# Side-chain chemistry at a minibinder interface with a phosphopantetheine attachment site

The phosphopantetheine attachment site from Bacillota poses a problem of mixed surface chemistry. The target is small and strongly acidic, yet it displays isoleucine, phenylalanine and methionine side chains along a helix and the stretch of chain that follows. A binder has to cover these nonpolar groups while accommodating nearby hydroxyls, carboxylates and backbone groups, which are costly to remove from water unless they find new partners.

The target has the sequence: MEELLEILNEIDDSIDYENETALIDDQLLDSFAIITLVSELEDAFDISIEASEMMPVNFNSAKAIWAMVQRLQED

The starting design is an 86-residue minibinder: SWKRFILKFVAEAAILIILELVKAVEEGASEKYKKKLEKLAKIAIRLTGKVDPEVADVLQDLLDGVYENPDEVKKKAKDLLKKVLQ

The two are predicted to dock like this:
């Protein structure tokens, strides 16, 4: 979780990730930023994020992103 | 509509990253930065290919041409962006 927050702040340090629930829906992170995030997550956690995971529900909050990462680590 | 949402999102990302790479090449940006942009473009193209392989093939051709034909890639990328955002 702490490493995830470090990655998110590296991408955009102006967002309150612990309280924000609409990162995608409110367009706080654009498509370029989300692909950057995907790259960093795949490298940091040794996972593969597939197209089926590219849903707003998985990216709208830091908690949702972390839950996705943990699920993919168990695969 | 789910697939259309994802296509717009990831294909848009690929196009924007390719355009940034063209700019980086034109401006003589570092090799590290250009390689990072190439990696990001490949990720976005991979994801696009799971939804629309034809769009992904066009994007891959654009990425392959950035160093040899940057003006052509820039024009084609802008045209593709208009089609994706329709």

Nothing here has been measured experimentally; all structures and binding effects are computed predictions.

In the starting model, the binder meets the target with two helices. On the first, W2, F5 and I6 lie against the target's S52 and its M54 to P56 segment, while F9 reaches the target's S31, I34 and M54. Further along, the binder's E12, A13 and I17 meet the target helix that carries S31, F32 and I35. On the second binder helix, L40, I43 and A44 gather around the target's I35, K39 and R46 pair with acidic side chains, and L47 and K50 lie near the target's A51. Each trial makes one substitution in the best design so far and is judged against that design.

## The second helix and the loop it faces

In trial 1, K50Q in the binder is expected to raise affinity for the target. The original lysine, on the second helix, simply rests against the target's A51. Glutamine keeps that contact and adds a hydrogen bond to the A51 backbone, while also touching and hydrogen bonding to the target's E50. Elsewhere, the binder's I6 gains contact with the target's M55. An amide can both donate and accept hydrogen bonds, and it seems to fit this edge of the site better than a long, charged side chain. K50Q is carried forward.

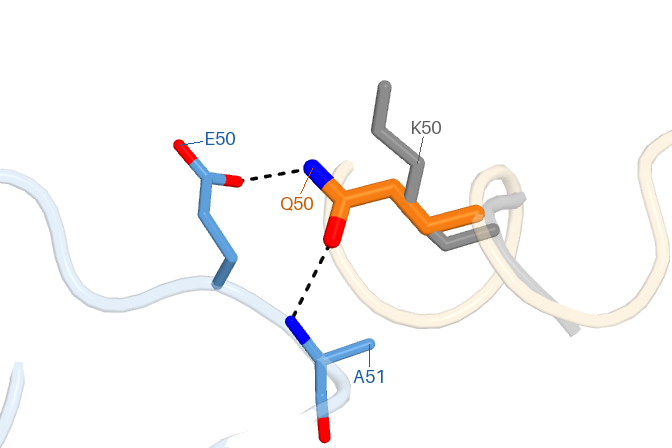
K50Q beside the target's E50 and A51, with the old side chain in gray, the new one in orange and target residues in blue. The close-ups each come from a single predicted structure, whose polar contacts are dashed; some don't hold up in repeat predictions, and the text doesn't count them.

Carrying R46Y in trial 2, the binder is predicted to bind more weakly than the best design so far. The arginine, one turn earlier on the same helix, forms a salt bridge with the target's E42 and a hydrogen bond to the backbone of its I49. Tyrosine gives up both, instead lying against the target's E50 and hydrogen bonding to it. A neutral phenol is apparently a poor replacement for a positive group that serves a carboxylate and the backbone at once, and R46 stays.

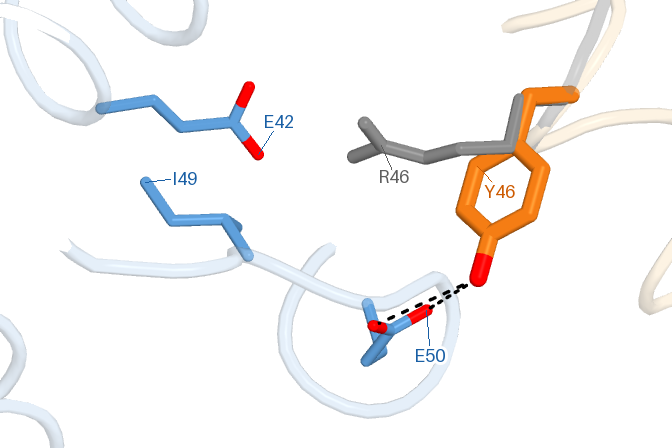
R46Y with the target's E42, I49 and E50.

## The target helix around F32 and I35

For A44M, in trial 3, the predicted affinity shows a large decline from the best design so far. Both alanine and methionine touch the target's I35 from the second helix, so the longer side chain finds no new partner. Around it, the binder's I6 loses the target's A51 and M55, and its F9 loses M54. New contacts from the binder's F9 to the target's D30, and from L40 to the target's F32, do not compensate. The likely explanation is that alanine fills a tight space, where extra bulk changes how the whole binder sits. The substitution is dropped.

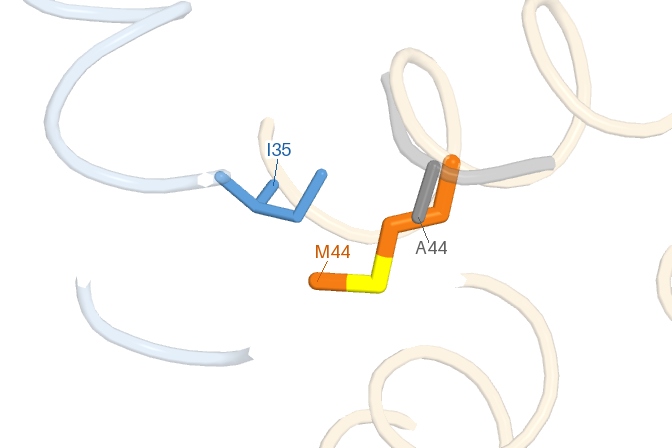
A44M against the target's I35.

In trial 4, E20W in the binder is expected to lower affinity for the target. This first-helix glutamate lies against the target's F32, as does the tryptophan that replaces it. Pairing aromatic rings can be favorable, and the binder's L40 also gains contact with F32. Earlier in the first helix, however, I6 parts from the target's M55, and F9 and V10 part from its M54. Accommodating the indole may cost packing at the other end of the interface. E20 is retained.

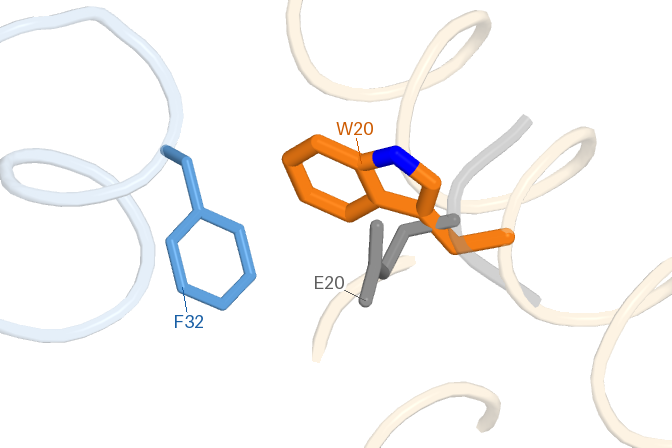
E20W next to the target's F32.

With A44T, in trial 5, the design is modelled as a weaker binder than the best so far. Threonine preserves alanine's contact with the target's I35. The binder's L37 and L40 now reach the target's F32, and W2 reaches its A51, but the binder's I6 loses the target's M55 while F9 and V10 lose M54. The penalty is smaller than with methionine, as might be expected from a smaller addition to a crowded space. Threonine's branching and hydroxyl may also be unwelcome in a packed helix, and alanine remains.

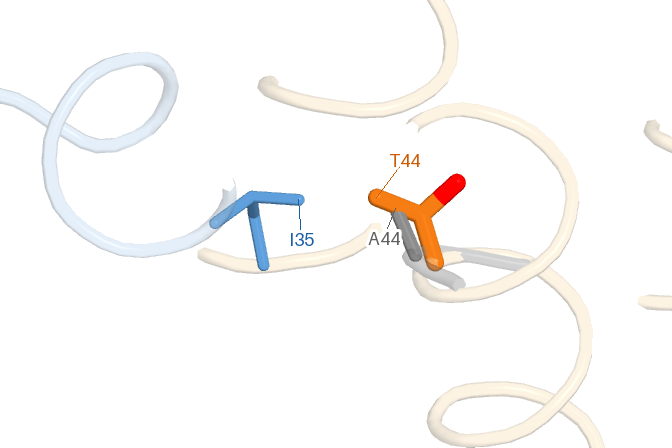
A44T against the target's I35.

The prediction for A13T, in trial 6, is a decline in affinity from the best design so far. This first-helix alanine sits against the target's S31 and I35. Threonine keeps both contacts and adds a hydrogen bond to S31, but the binder's E12 loses its own bond to that serine. The binder's F5 and V10 also separate from the target's M55 and M54, respectively, as its L37 and L40 meet the target's F32. The resemblance to A44T suggests another close-fitting position, where a new hydrogen bond does not repay the disturbance. A13 is kept.

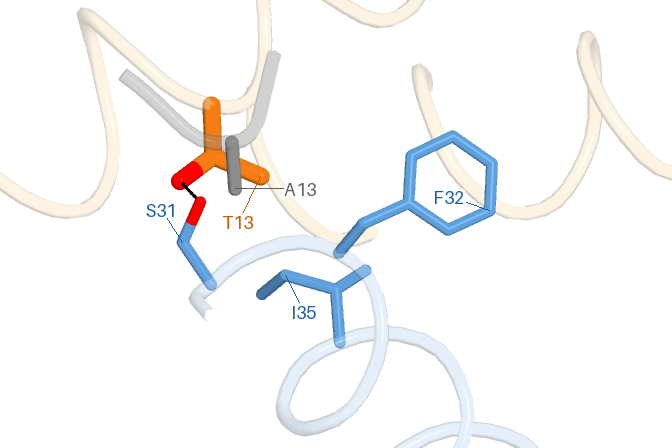
A13T among the target's S31, F32 and I35.

## The polar rim and the nonpolar center

In trial 7, R46P in the binder is expected to lower affinity for the target sharply. Proline makes no lasting contact with the target, so arginine's links to the target's E42 and the I49 backbone go unreplaced. The binder's W2 and I6 also lose the target's M55, and E20 loses the target's F32, although L40 gains it. Proline lacks the backbone amide hydrogen that a helix needs, and distortion of the second helix could explain why it fares worse than tyrosine. It is not adopted.

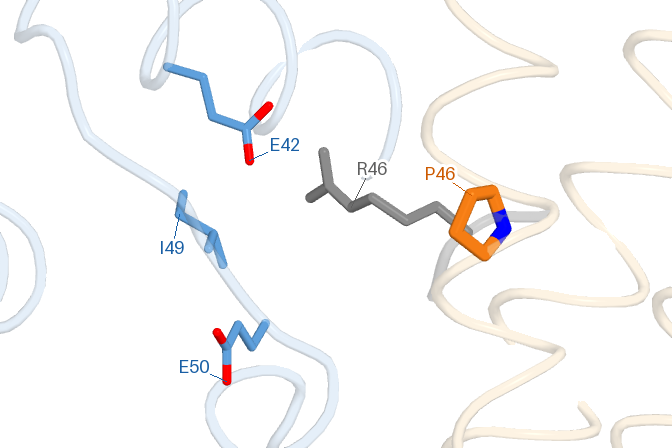
R46P with the target's E42, I49 and E50.

Carrying E12L in trial 8, the binder is predicted to bind about as well as the best design so far. The glutamate on the first helix hydrogen bonds to the target's S31, whereas leucine only grazes that residue. The bond may be worth little in competition with water, or leucine's good fit to helical geometry may offset its loss. With no gain from the change, E12 remains.

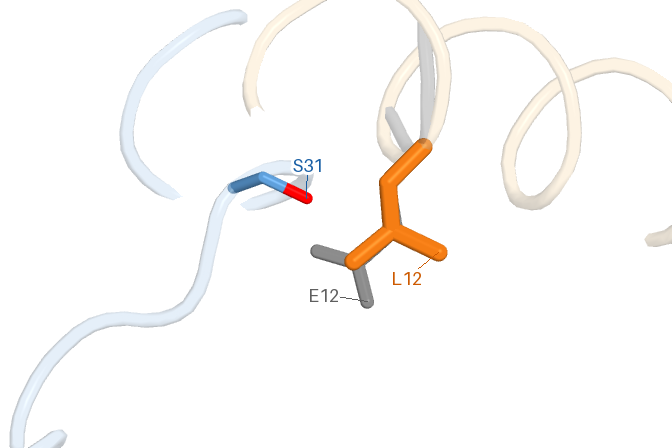
E12L near the target's S31.

For L47F, in trial 9, computed affinity falls below that of the best design so far. From the second helix, leucine touches the target's E50, A51 and M54. Phenylalanine retains these and extends to the target's I35, V38 and I49, while the binder's Q50 stops resting against E50. The broader contact does not explain the result. A rigid ring may reach its additional neighbors only by crowding them, so that touching more of the target brings no better fit. Leucine is retained.

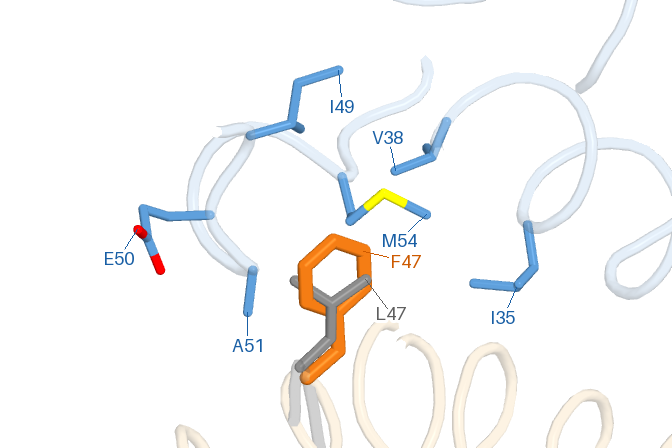
L47F among the target's I35, V38, I49, E50, A51 and M54.

In trial 10, A44L in the binder is expected to lower affinity for the target by a large margin. Like alanine, leucine contacts only the target's I35. The binder's L40 again gains the target's F32, while its F5 and I6 lose the target's M55 and its F9 loses M54. Because leucine is nonpolar and forms helices readily, size is the most plausible common cause at this position: threonine is unfavorable, and the bulkier methionine and leucine are much more so. A44 stays.

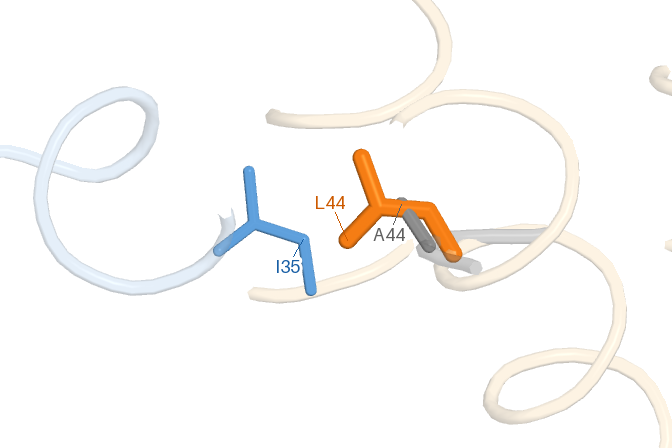
A44L against the target's I35.

With F9S, in trial 11, the binder is predicted to hold the target less tightly than the best design so far. The phenylalanine projects from the first helix across the target's S31, I34 and M54. Serine abandons this packing, leaving a backbone hydrogen bond to S31. The binder's F5 and I6 also lose the target's M55, and V10 loses its M54. The ring probably both buries nonpolar surface and helps seat its neighbors, and it is kept.

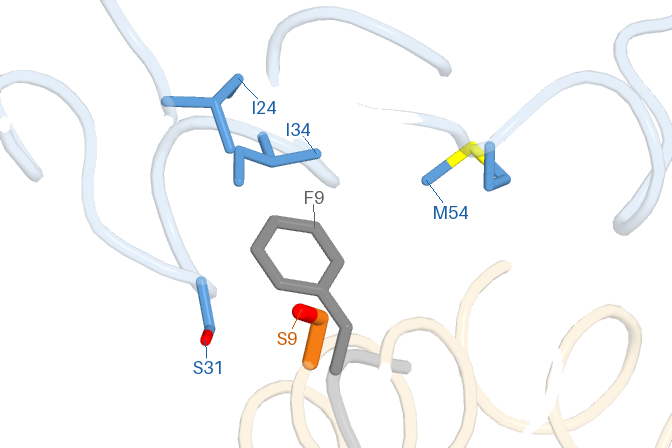
F9S with the target's I24, S31, I34 and M54.

## The first helix and the periphery

For W2E, in trial 12, the predicted affinity shows a large improvement over the best design so far. Tryptophan, at the beginning of the first helix, touches the target's M55, and glutamate does the same, so the contacts do not account for the gain. Simple attraction is also an unlikely cause, since the target is acidic. One possibility is that glutamate stabilizes the binder, because negative charge is favorable at the amino end of a helix. Another is that the bulky indole is awkward to accommodate at this edge. W2E is carried forward alongside K50Q.

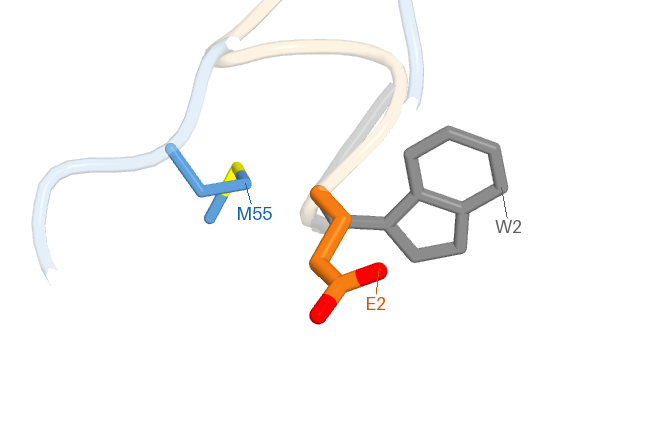
W2E beside the target's M55.

In trial 13, E12D in the binder is expected to lower affinity for the target. Aspartate keeps the charge but is shorter by one methylene, and the hydrogen bond to the target's S31 gives way to a glancing contact. That loss alone is an insufficient explanation, since leucine loses the same bond without penalty in trial 8, albeit before W2E is present. Aspartate's weaker tendency to form helices, or the cost of a charge left without its partner, would fit both results. Glutamate is retained.

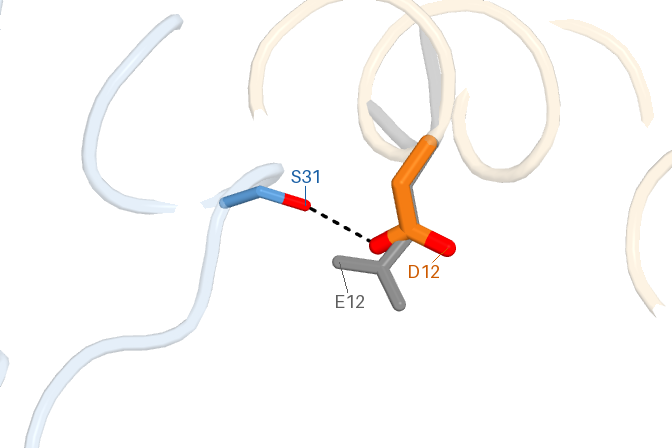
E12D near the target's S31.

Carrying L85Q in trial 14, the binder is essentially no different in predicted affinity from the best design so far. The position lies on the fourth helix, near the end of the chain, and neither side chain makes sustained contact with the target. Exchanging a nonpolar group for an amide here appears to matter little to the interface, and the substitution is not kept.

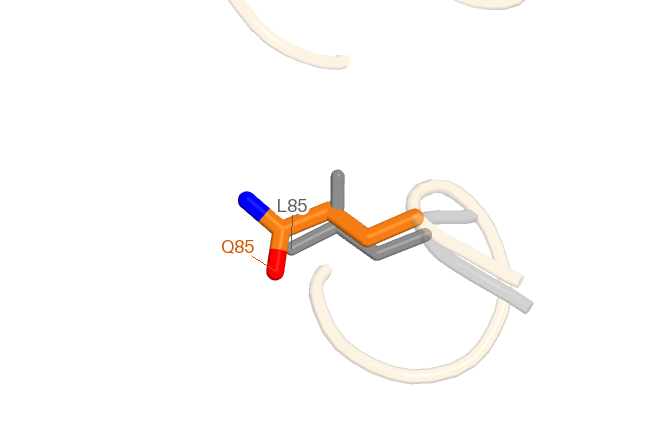
L85Q in the binder, with no target residue close enough to be drawn.

For K36R, in trial 15, the computed affinity shows no real departure from the best design so far. The lysine on the second helix has no persistent partner on the target, whereas arginine forms a salt bridge with the target's E40. At the margin of an interface, such a pair may recover only what it costs to shed water and restrain the side chains. The binder keeps K36.

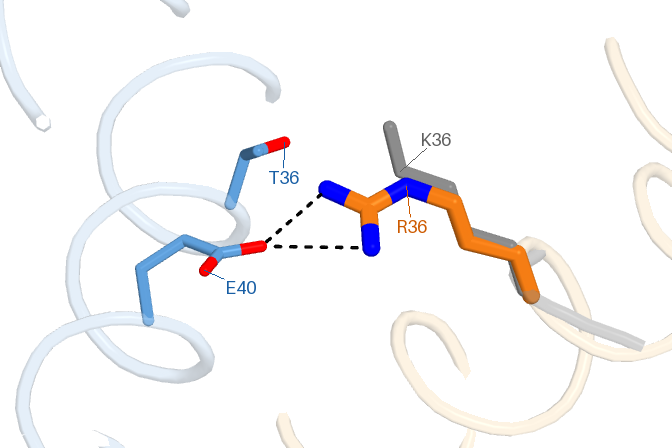
K36R with the target's T36 and E40.

In trial 16, K74E in the binder is expected to leave affinity for the target intact. Neither lysine nor glutamate engages the target from this position on the fourth helix. Reversing the charge might be thought to repel an acidic partner, but the residue is presumably too remote for that to register. The substitution is not carried forward.

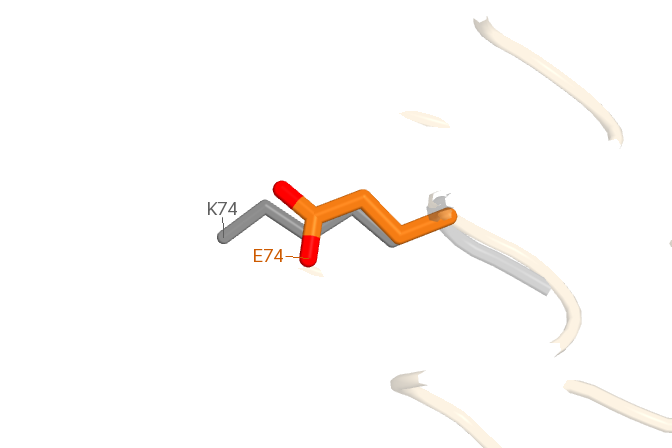
K74E in the binder, with no target residue near enough to be shown.

## The interface as a whole

The best design overall combines W2E and K50Q, and it is predicted to bind far better than the starting design. Its sequence is: SEKRFILKFVAEAAILIILELVKAVEEGASEKYKKKLEKLAKIAIRLTGQVDPEVADVLQDLLDGVYENPDEVKKKAKDLLKKVLQ

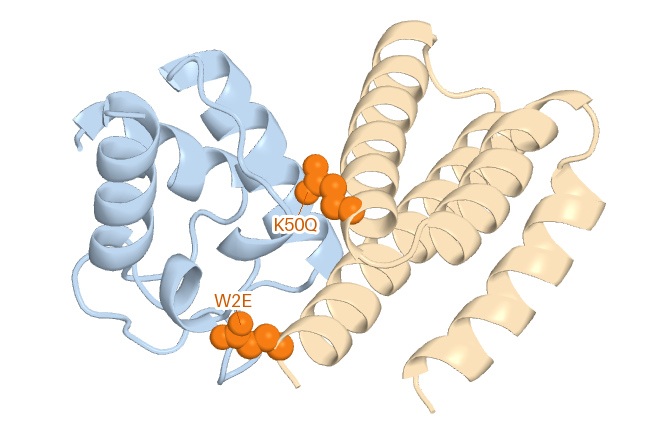
The whole final complex, with the target in pale blue, the binder in pale orange and the side chains changed by W2E and K50Q as orange spheres.

In this confidently modelled interface, the predictions favor close nonpolar packing over the target's I35 and M54. The binder supplies it with an aromatic ring at F9, leucine in preference to phenylalanine at position 47, and small alanines at positions 13 and 44. Its F5, I6, V10, I17, L40 and I43 complete the nonpolar face, although no trial varies them. Many unfavorable substitutions loosen the first helix from the target's M54 and M55, and added contact with the target's F32 does not rescue them.

Around this center, the predictions favor a binder with arginine at position 46, which in the final model pairs with the target's E42 and E50 and bonds to the I49 backbone. They also favor glutamine at binder position 50, hydrogen bonding to the target's E50 and A51, and glutamate over tryptophan at binder positions 2 and 20. Binder position 12 accepts glutamate or leucine but disfavors aspartate, while an extra peripheral salt bridge and the fourth-helix changes offer no predicted benefit. Above all, the predictions argue against bulk at the binder's position 44 and proline at its position 46.